The nanobody reviewed here covers a mostly helical face of the ParE toxin, from a pseudomonad-phylum (Pseudomonadota) parDE type II toxin-antitoxin system. The surface spans neighbouring helices and mixes nonpolar side chains with acidic and other polar ones. All structures and outcomes below come from computation, and none has been measured.

Target sequence: MSRKPAVLRQRAEQEIDEALAHWLDQGGPALAGRFIDALQQALEHLSAHPGSASPRWGHELGLPGLRAWPLTRFPYLIFFVERPGHLDVWRVLHQRRDLPQGLLDDEPNLPDTD

Starting nanobody: EVQLVESGGGLVQAGGSLRLSCVASGILDDDNLLAWYRQPPGNERDWVATIYQRRTYYADSVKGRFTVSRDNAKNTLYLQMNSLEPEDTATYYCWDSRNKIWGQGTLVTVSS

This is the structural model for those sequences.
């Protein structure tokens, strides 16, 4: 068992670019630095423990293997798939603004299978 | 313990250029978010530029005139300042988000 490096898709990289610009605007390099620390801490954790991440959104979206992990103290989720040699990071999305409508179908009172 | 030392400041005429350096005593790599700030005489420190990996960001007042870059092999952060104006007069500081440390500053004076 070995740590797997995270490899970010272009869209995830662009989403990090946008998040950094936002946090620089809100609180300068100090706040942007805290965002980067949270991102790096999450990626380091996932590199060692990818199975700790929630499969819920993968189930809701019909995308086998997709998992999500939240950043500490920032409202973002990392979406990724574990591959044999790396973590395939698809998205870094703001929890309240970027999540698709289907994620709201995860209500506890869903009807029995029909 | 990491320390940051700025250099390259001095007196320059308006319209001129300077290149500032910030040398770290420890290892800098792409995981460090690094920034330049400046403190005009009698004022608070203002953000100037930030670099993280290949990403660069600038305050509106310096866009198009200043360029931040880094050389990890030399543990050095740079600020290329072109088209300098008297309003750019300040003590310039580098800052490392990971270690949460400031350099000592280097004074830039732009004369008209």
């Amino acid at each position: 068992m070995s740590r797997k490096p995270a490899v970010l898709r272009q869209r995830a990289e662009q989403e990090i670019d946008e998040a950094l610009a936002h946090w620089l605007d809100q609180g300068g390099p100090a706040l942007a630095g805290r965002f980067i620390d949270a991102l790096q801490q999450a990626l380091e954790h996932l590199s060692a423990h990818p199975g700790s991440a929630s499969p819920r959104w993968g189930h809701e979206l019909g995308l086998p293997g997709l998992r999500a992990w939240p950043l500490t103290r920032f409202p973002y989720l990392i979406f990724f798939v574990e591959r044999p040699g790396h973590l395939d990071v698809w998205r870094v999305l703001h929890q309240r603004r970027d999540l698709p409508q289907g994620l709201l179908d995860d209500e506890p009172n869903l009807p029995d299978t029909d | 313990e990491v320390q940051l030392v700025e250099s390259g400041g001095g007196l320059v005429q308006a319209g001129g250029s300077l290149r500032l350096s910030c040398v770290a005593s420890g290892i800098l790599d792409d995981d460090n978010l690094l920034a330049w700030y400046r403190q005009p005489p009698g004022n608070e420190r203002d953000w100037v530029a930030t670099i993280y990996q290949r990403r660069t960001y600038y305050a509106d007042s310096v866009k198009g005139r200043f360029t931040v870059s880094r050389d990890n092999a030399k543990n050095t952060l740079y600020l290329q300042m072109n088209s300098l104006e008297p309003e750019d007069t300040a003590t310039y500081y580098c800052w490392d988000s990971r270690n949460k440390i400031w350099g000592q500053g280097t004074l830039v004076t732009v004369s008209s």

Numbering runs sequentially along each chain and follows no antibody scheme. At the start, the binder's CDR2 lies along the target helix bearing E13, D17, L20 and L24, while CDR1, CDR3 and the framework gather around target P29. Every change is in the binder. Each mutant is made from, and compared with, the best design so far, called the reference.

The first mutant combines L33E in CDR1 with R98H in CDR3, and is a far poorer predicted binder. In the reference, L33 rests against target P29 and A32, while R98 only grazes target Q40. The mutant cannot be placed on the target with confidence. A carboxylate on a nonpolar patch is the likelier cause, though the changes are not tested apart.

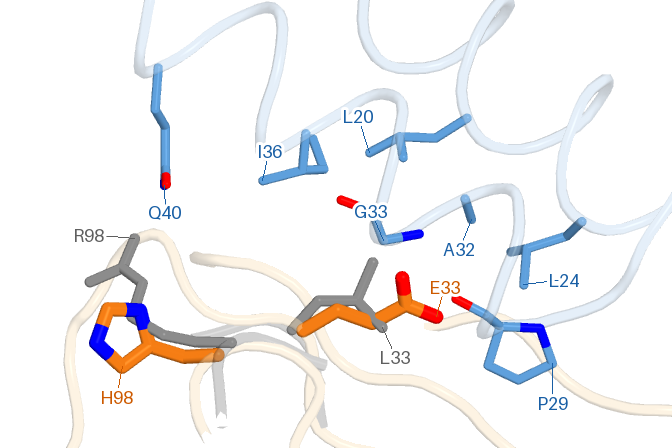
L33E and R98H laid onto the reference pose near target P29, A32 and Q40, with old side chains gray, new ones orange and target residues blue. Each close-up shows one of several predicted models, with close polar atoms joined by dashes; the discussion ignores those that don't recur across predictions.

D31N in CDR1 with Y57H in CDR2 is expected to give a stronger binder. N31 still touches target Q40, without the backbone hydrogen bond that D31 makes. H57 keeps the tyrosine's contacts with target L20, A21 and L24 but gives up its hydrogen bond to the D17 backbone. Elsewhere, binder T50 comes against target P29. These contacts do not clearly explain the gain. Both changes enter the reference.

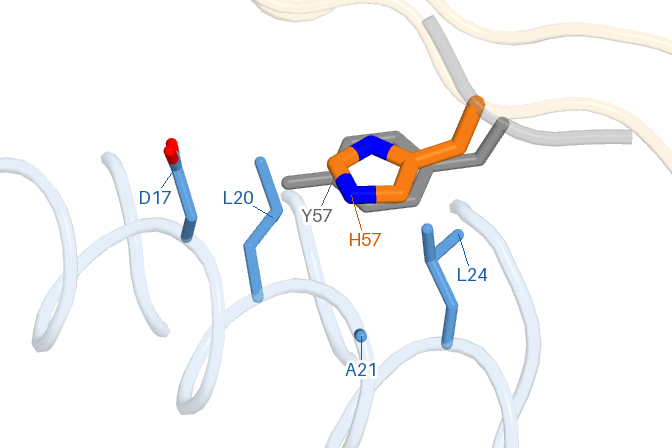
Y57H beside target D17, L20, A21 and L24.

A35H in CDR1, paired with K100W in CDR3, is predicted to be severely damaging. Binder A35 sits directly against target P29, and K100 is at the fringe, near target D37. No reliable complex emerges. The alanine's site may be too tight for a ring, although the bulky tryptophan could also contribute.

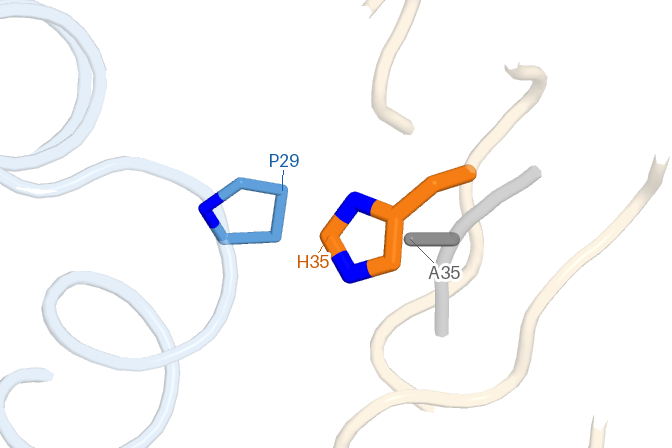
A35H next to target P29.

With N31Y and the CDR2 change R55Y, the nanobody is expected to be a much weaker binder. N31 lies against target Q40 in the reference, and R55 forms salt bridges with target E13 and D17 while lying across I16 and L20. The mutant's placement is uncertain. A rigid ring may fit poorly at either position.

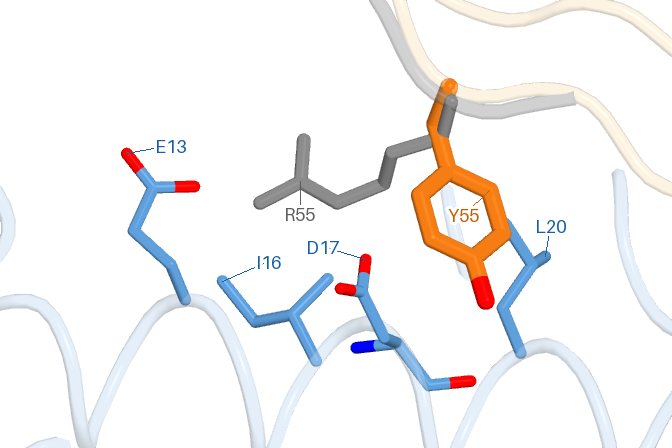
R55Y laid onto the reference pose, with target E13, I16, D17 and L20.

N31L with R55Q also yields a far poorer predicted binder, again without a dependable pose. Leucine removes the polar group beside target Q40. Glutamine has neither arginine's charge for target E13 and D17 nor much nonpolar surface for I16 and L20. Either substitution could account for the loss.

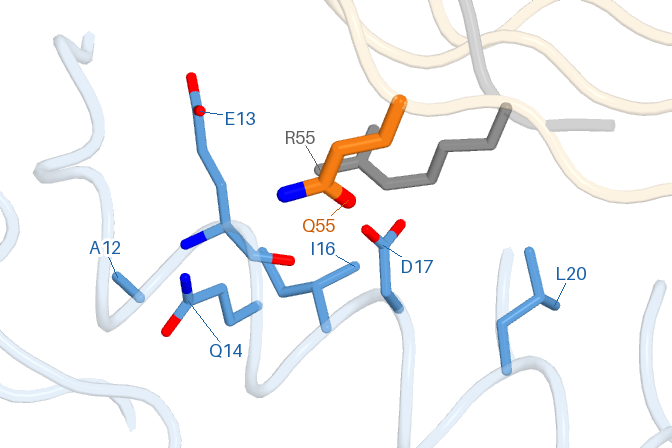
R55Q near target E13, I16, D17 and L20.

The pairing of Y52L in CDR2 with R98Q is predicted to be highly damaging. The reference's Y52 contacts target I36 and hydrogen bonds to Q40, whereas R98 hardly reaches target D37. The mutant has no convincing binding mode. Leucine is shorter than tyrosine and cannot form that bond, which makes it the more plausible cause.

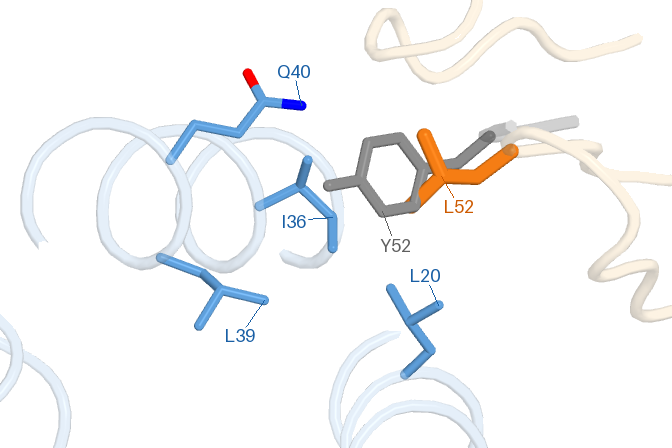
Y52L among target L20, I36, L39 and Q40.

N31D together with L33V is expected to make a much weaker binder. N31 contacts target Q40, and L33 covers target P29, A32 and G33; after the changes, no position on the target is well supported. Because the starting design accommodates D31, suspicion falls more on valine, which may be too short to span the patch.

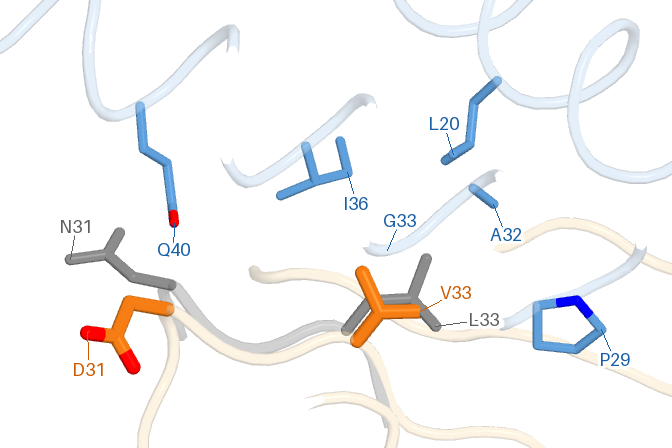
L33V and N31D near target P29, A32, G33 and Q40.

On its own, N32L in CDR1 gives a better predicted binder. Neither asparagine nor leucine at this position makes a steady contact with the target, but binder R98 gains a salt bridge with target D37. The effect is presumably indirect, perhaps through the way the loops settle. N32L joins the reference.

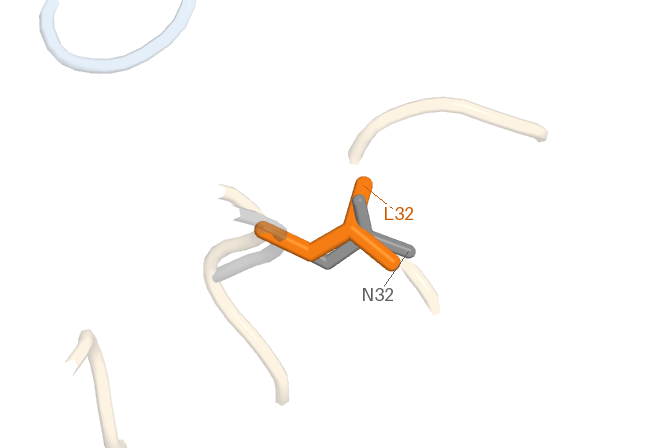
N32L, with no target residue close enough to be drawn.

The single change T50Y in CDR2 is predicted to be very damaging. T50 touches target P29, whereas the tyrosine reaches to target L24. Binder N31 gains a backbone hydrogen bond to target Q40, but binder L33 loses both P29 and G33. The larger side chain appears to disturb the close fit of its neighbour.

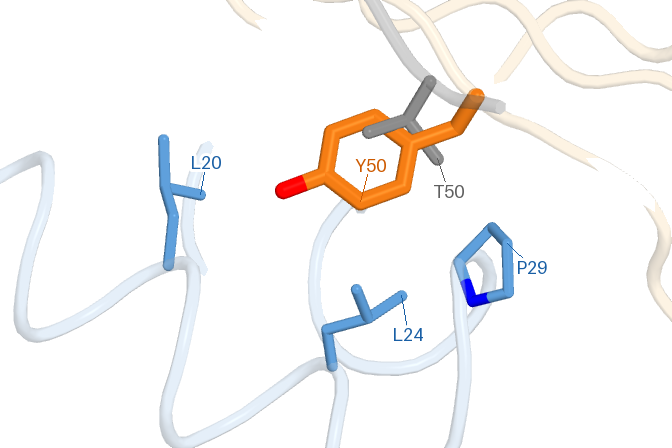
T50Y with target L20, L24 and P29.

Combining L33R and R98N produces a far poorer predicted binder. By now, L33 covers target P29, A32, G33 and I36, and R98 pairs with target D37. The mutant puts a charge on that nonpolar patch and removes the arginine from the salt bridge. Its pose is unresolved, and both changes could matter.

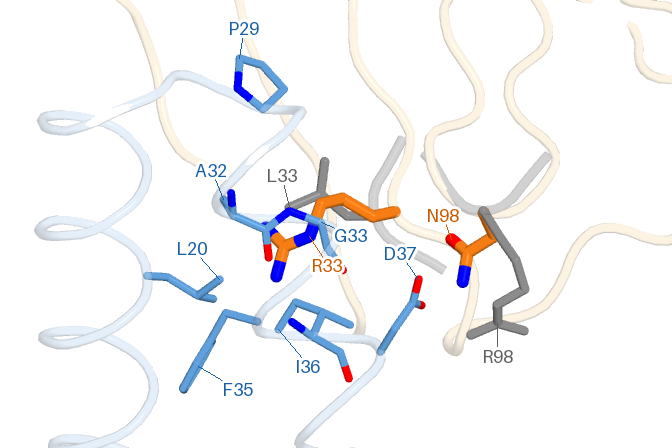
L33R and R98N laid onto the reference pose, near target P29, A32, I36 and D37.

A much weaker binder is expected from L33T with the CDR3 change W95Y. In the reference, L33 lies over the patch from target P29 to I36, and W95 lies against target P29 and A30. Both replacements are smaller and more polar, so they probably cover the proline less well. No trustworthy pose is found.

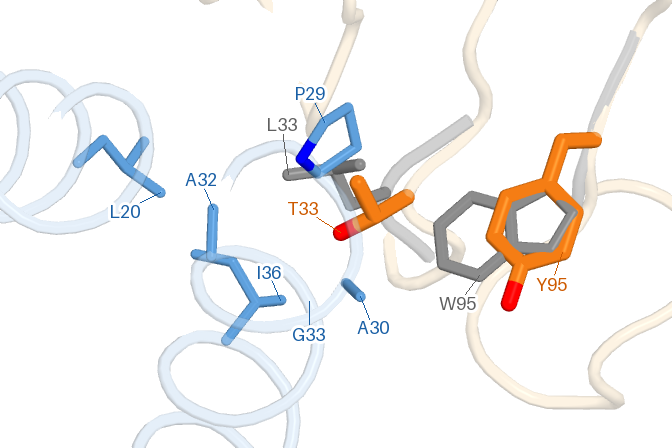
L33T and W95Y laid onto the reference pose, around target P29, A30, A32 and I36.

T50R alone is predicted to be severely damaging. A long, charged side chain replaces the threonine against target P29, and the nanobody no longer docks convincingly. Taken with T50Y, this suggests that there is little spare room at binder position 50.

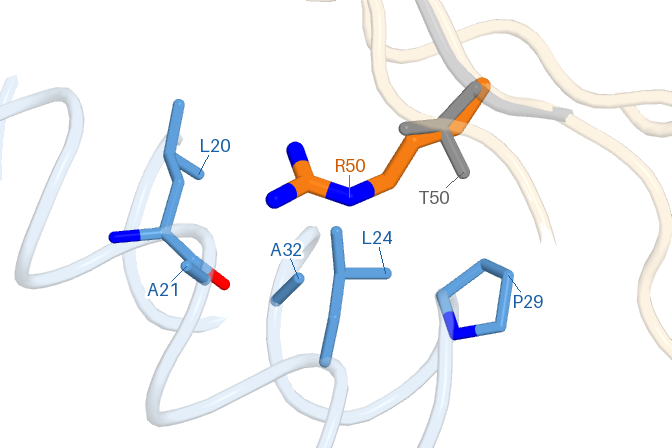
T50R laid onto the reference pose, with target L20, L24 and P29.

L33F with R55L is predicted to be advantageous. F33 keeps the leucine's contacts with target P29, A32, G33 and I36, and also reaches L20. L55 gives up the arginine's salt bridges and lies against target E13, I16, D17 and L20. Nearby, binder Y52 gains target I16 and L39, and H57 hydrogen bonds to the D17 backbone, while R98 loses its salt bridge with D37.

Broader nonpolar contact seems to outweigh the lost ion pairs, though neither change can be credited separately. Lost charge alone is therefore unlikely to explain the earlier mutants at position 55. The reference takes both changes.

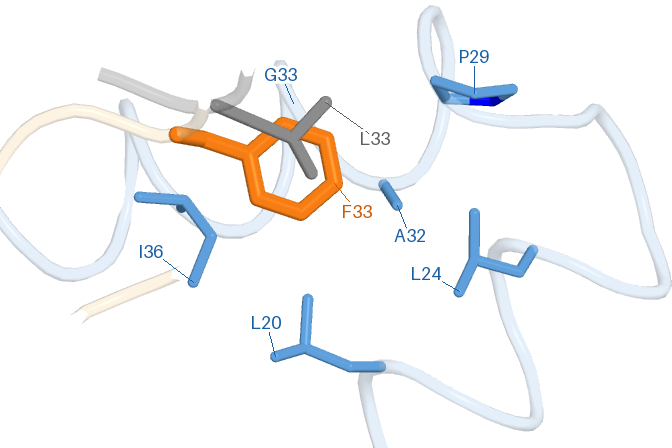
L33F among target L20, P29, A32, G33 and I36.

The mutant carrying Y52S and L55K is a far poorer predicted binder. Y52 now touches target I16, L20, I36, L39 and Q40, bridging the helices, and serine is too small to do the same. Lysine restores a positive charge near target E13 and D17 but replaces leucine's compact surface over I16 and L20. With no firm pose, their effects cannot be separated.

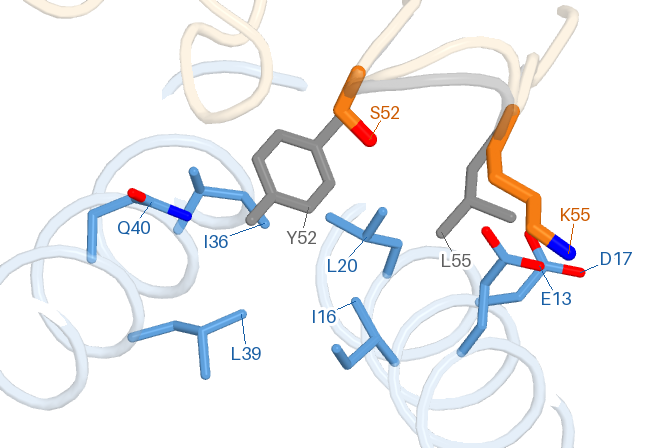
Y52S and L55K laid onto the reference pose, with target E13, I16, D17, L20, I36 and Q40.

F33Y plus W95Y is expected to be a much weaker binder. Unlike F33, Y33 misses target L20, P29, A32 and G33; it contacts I36, L39 and Q40, with a backbone hydrogen bond to Q40. Y95 leaves target P29 and A30 and hydrogen bonds to D37. Binder H57 picks up target L20, but A35 loses P29 as well. The new polar contacts seem a poor exchange for covering the proline.

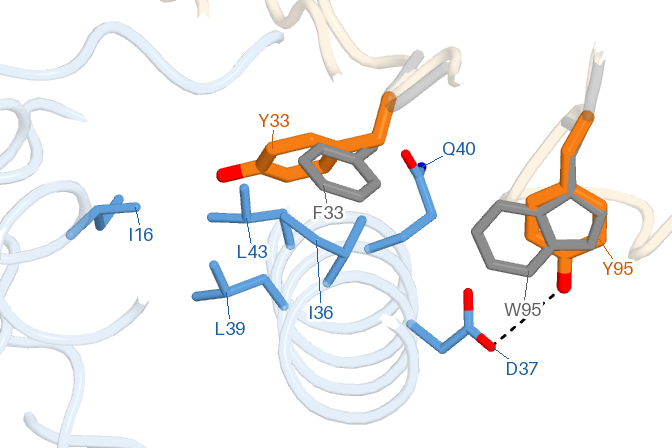
F33Y and W95Y near target I36, D37, L39 and Q40, with the old binder laid onto the new pose.

N31D with R98N is predicted to be strongly damaging. D31 makes a backbone hydrogen bond to target Q40, which N31 simply touches, and N98 also bonds to Q40, where R98 makes only glancing contact. Binder H57 gains target L20. However, binder Y52 loses its own bond to Q40 and its contacts with target I16 and L39, so the new partners may be displacing a more useful one.

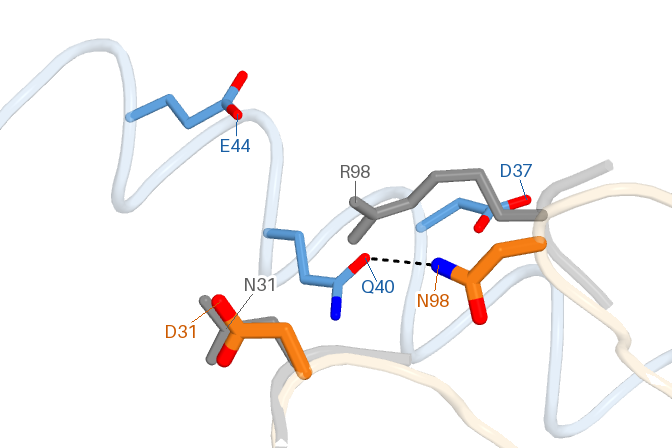
R98N and N31D near target D37, Q40 and E44.

F33K, made alone, gives a far poorer predicted binder. Of the phenylalanine's nonpolar partners, lysine still packs against only target I36, and it forms a salt bridge with D37 and backbone hydrogen bonds involving G33 and Q40. The whole nanobody shifts. Binder N31, Q53 and R98 make new contacts with target Q40, L8 and E44, respectively, but A35 and Y37 leave target P29, and W47 leaves L24. The charge apparently draws the binder away from its nonpolar footing.

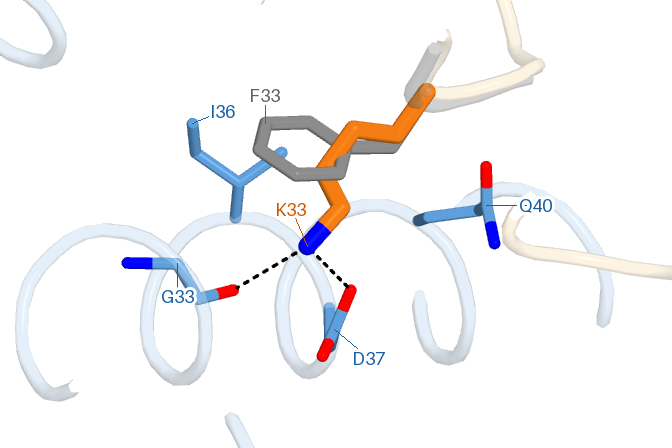
F33K with target G33, I36, D37 and Q40, the old binder laid onto the new pose.

The best design overall carries D31N, N32L, L33F, R55L and Y57H. It is a far better predicted binder than the starting nanobody, and its interface is modelled with confidence.

Final sequence: EVQLVESGGGLVQAGGSLRLSCVASGILDDNLFLAWYRQPPGNERDWVATIYQRLTHYADSVKGRFTVSRDNAKNTLYLQMNSLEPEDTATYYCWDSRNKIWGQGTLVTVSS

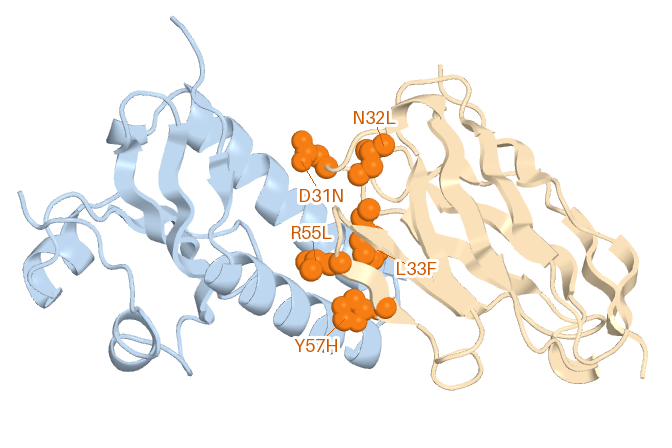
The whole final complex, with the target pale blue, the binder pale orange and side chains that differ from the start as orange spheres.

The predictions favor a binder that closely covers target P29 and the nonpolar surface formed by I16, L20, L24 and I36. Binder position 33 is best served by a large nonpolar side chain such as phenylalanine. Around the proline, small A35 and T50 fit alongside aromatic Y37, W47 and W95. Y52 spans the helices and hydrogen bonds to target Q40, with leucine beside it at 55. Polar groups suit the rim, where R54 pairs with target E13, H57 bonds to D17 and N31 touches Q40. Leucine is preferred at binder position 32, despite making no steady contact.

The clearest things to avoid are charge at binder position 33 and bulk at 50. Shrinking Y52, enlarging A35 and replacing W95 also look unfavorable, though that evidence comes only from paired changes. In these models, extra hydrogen bonds and salt bridges do not make up for lost nonpolar contact.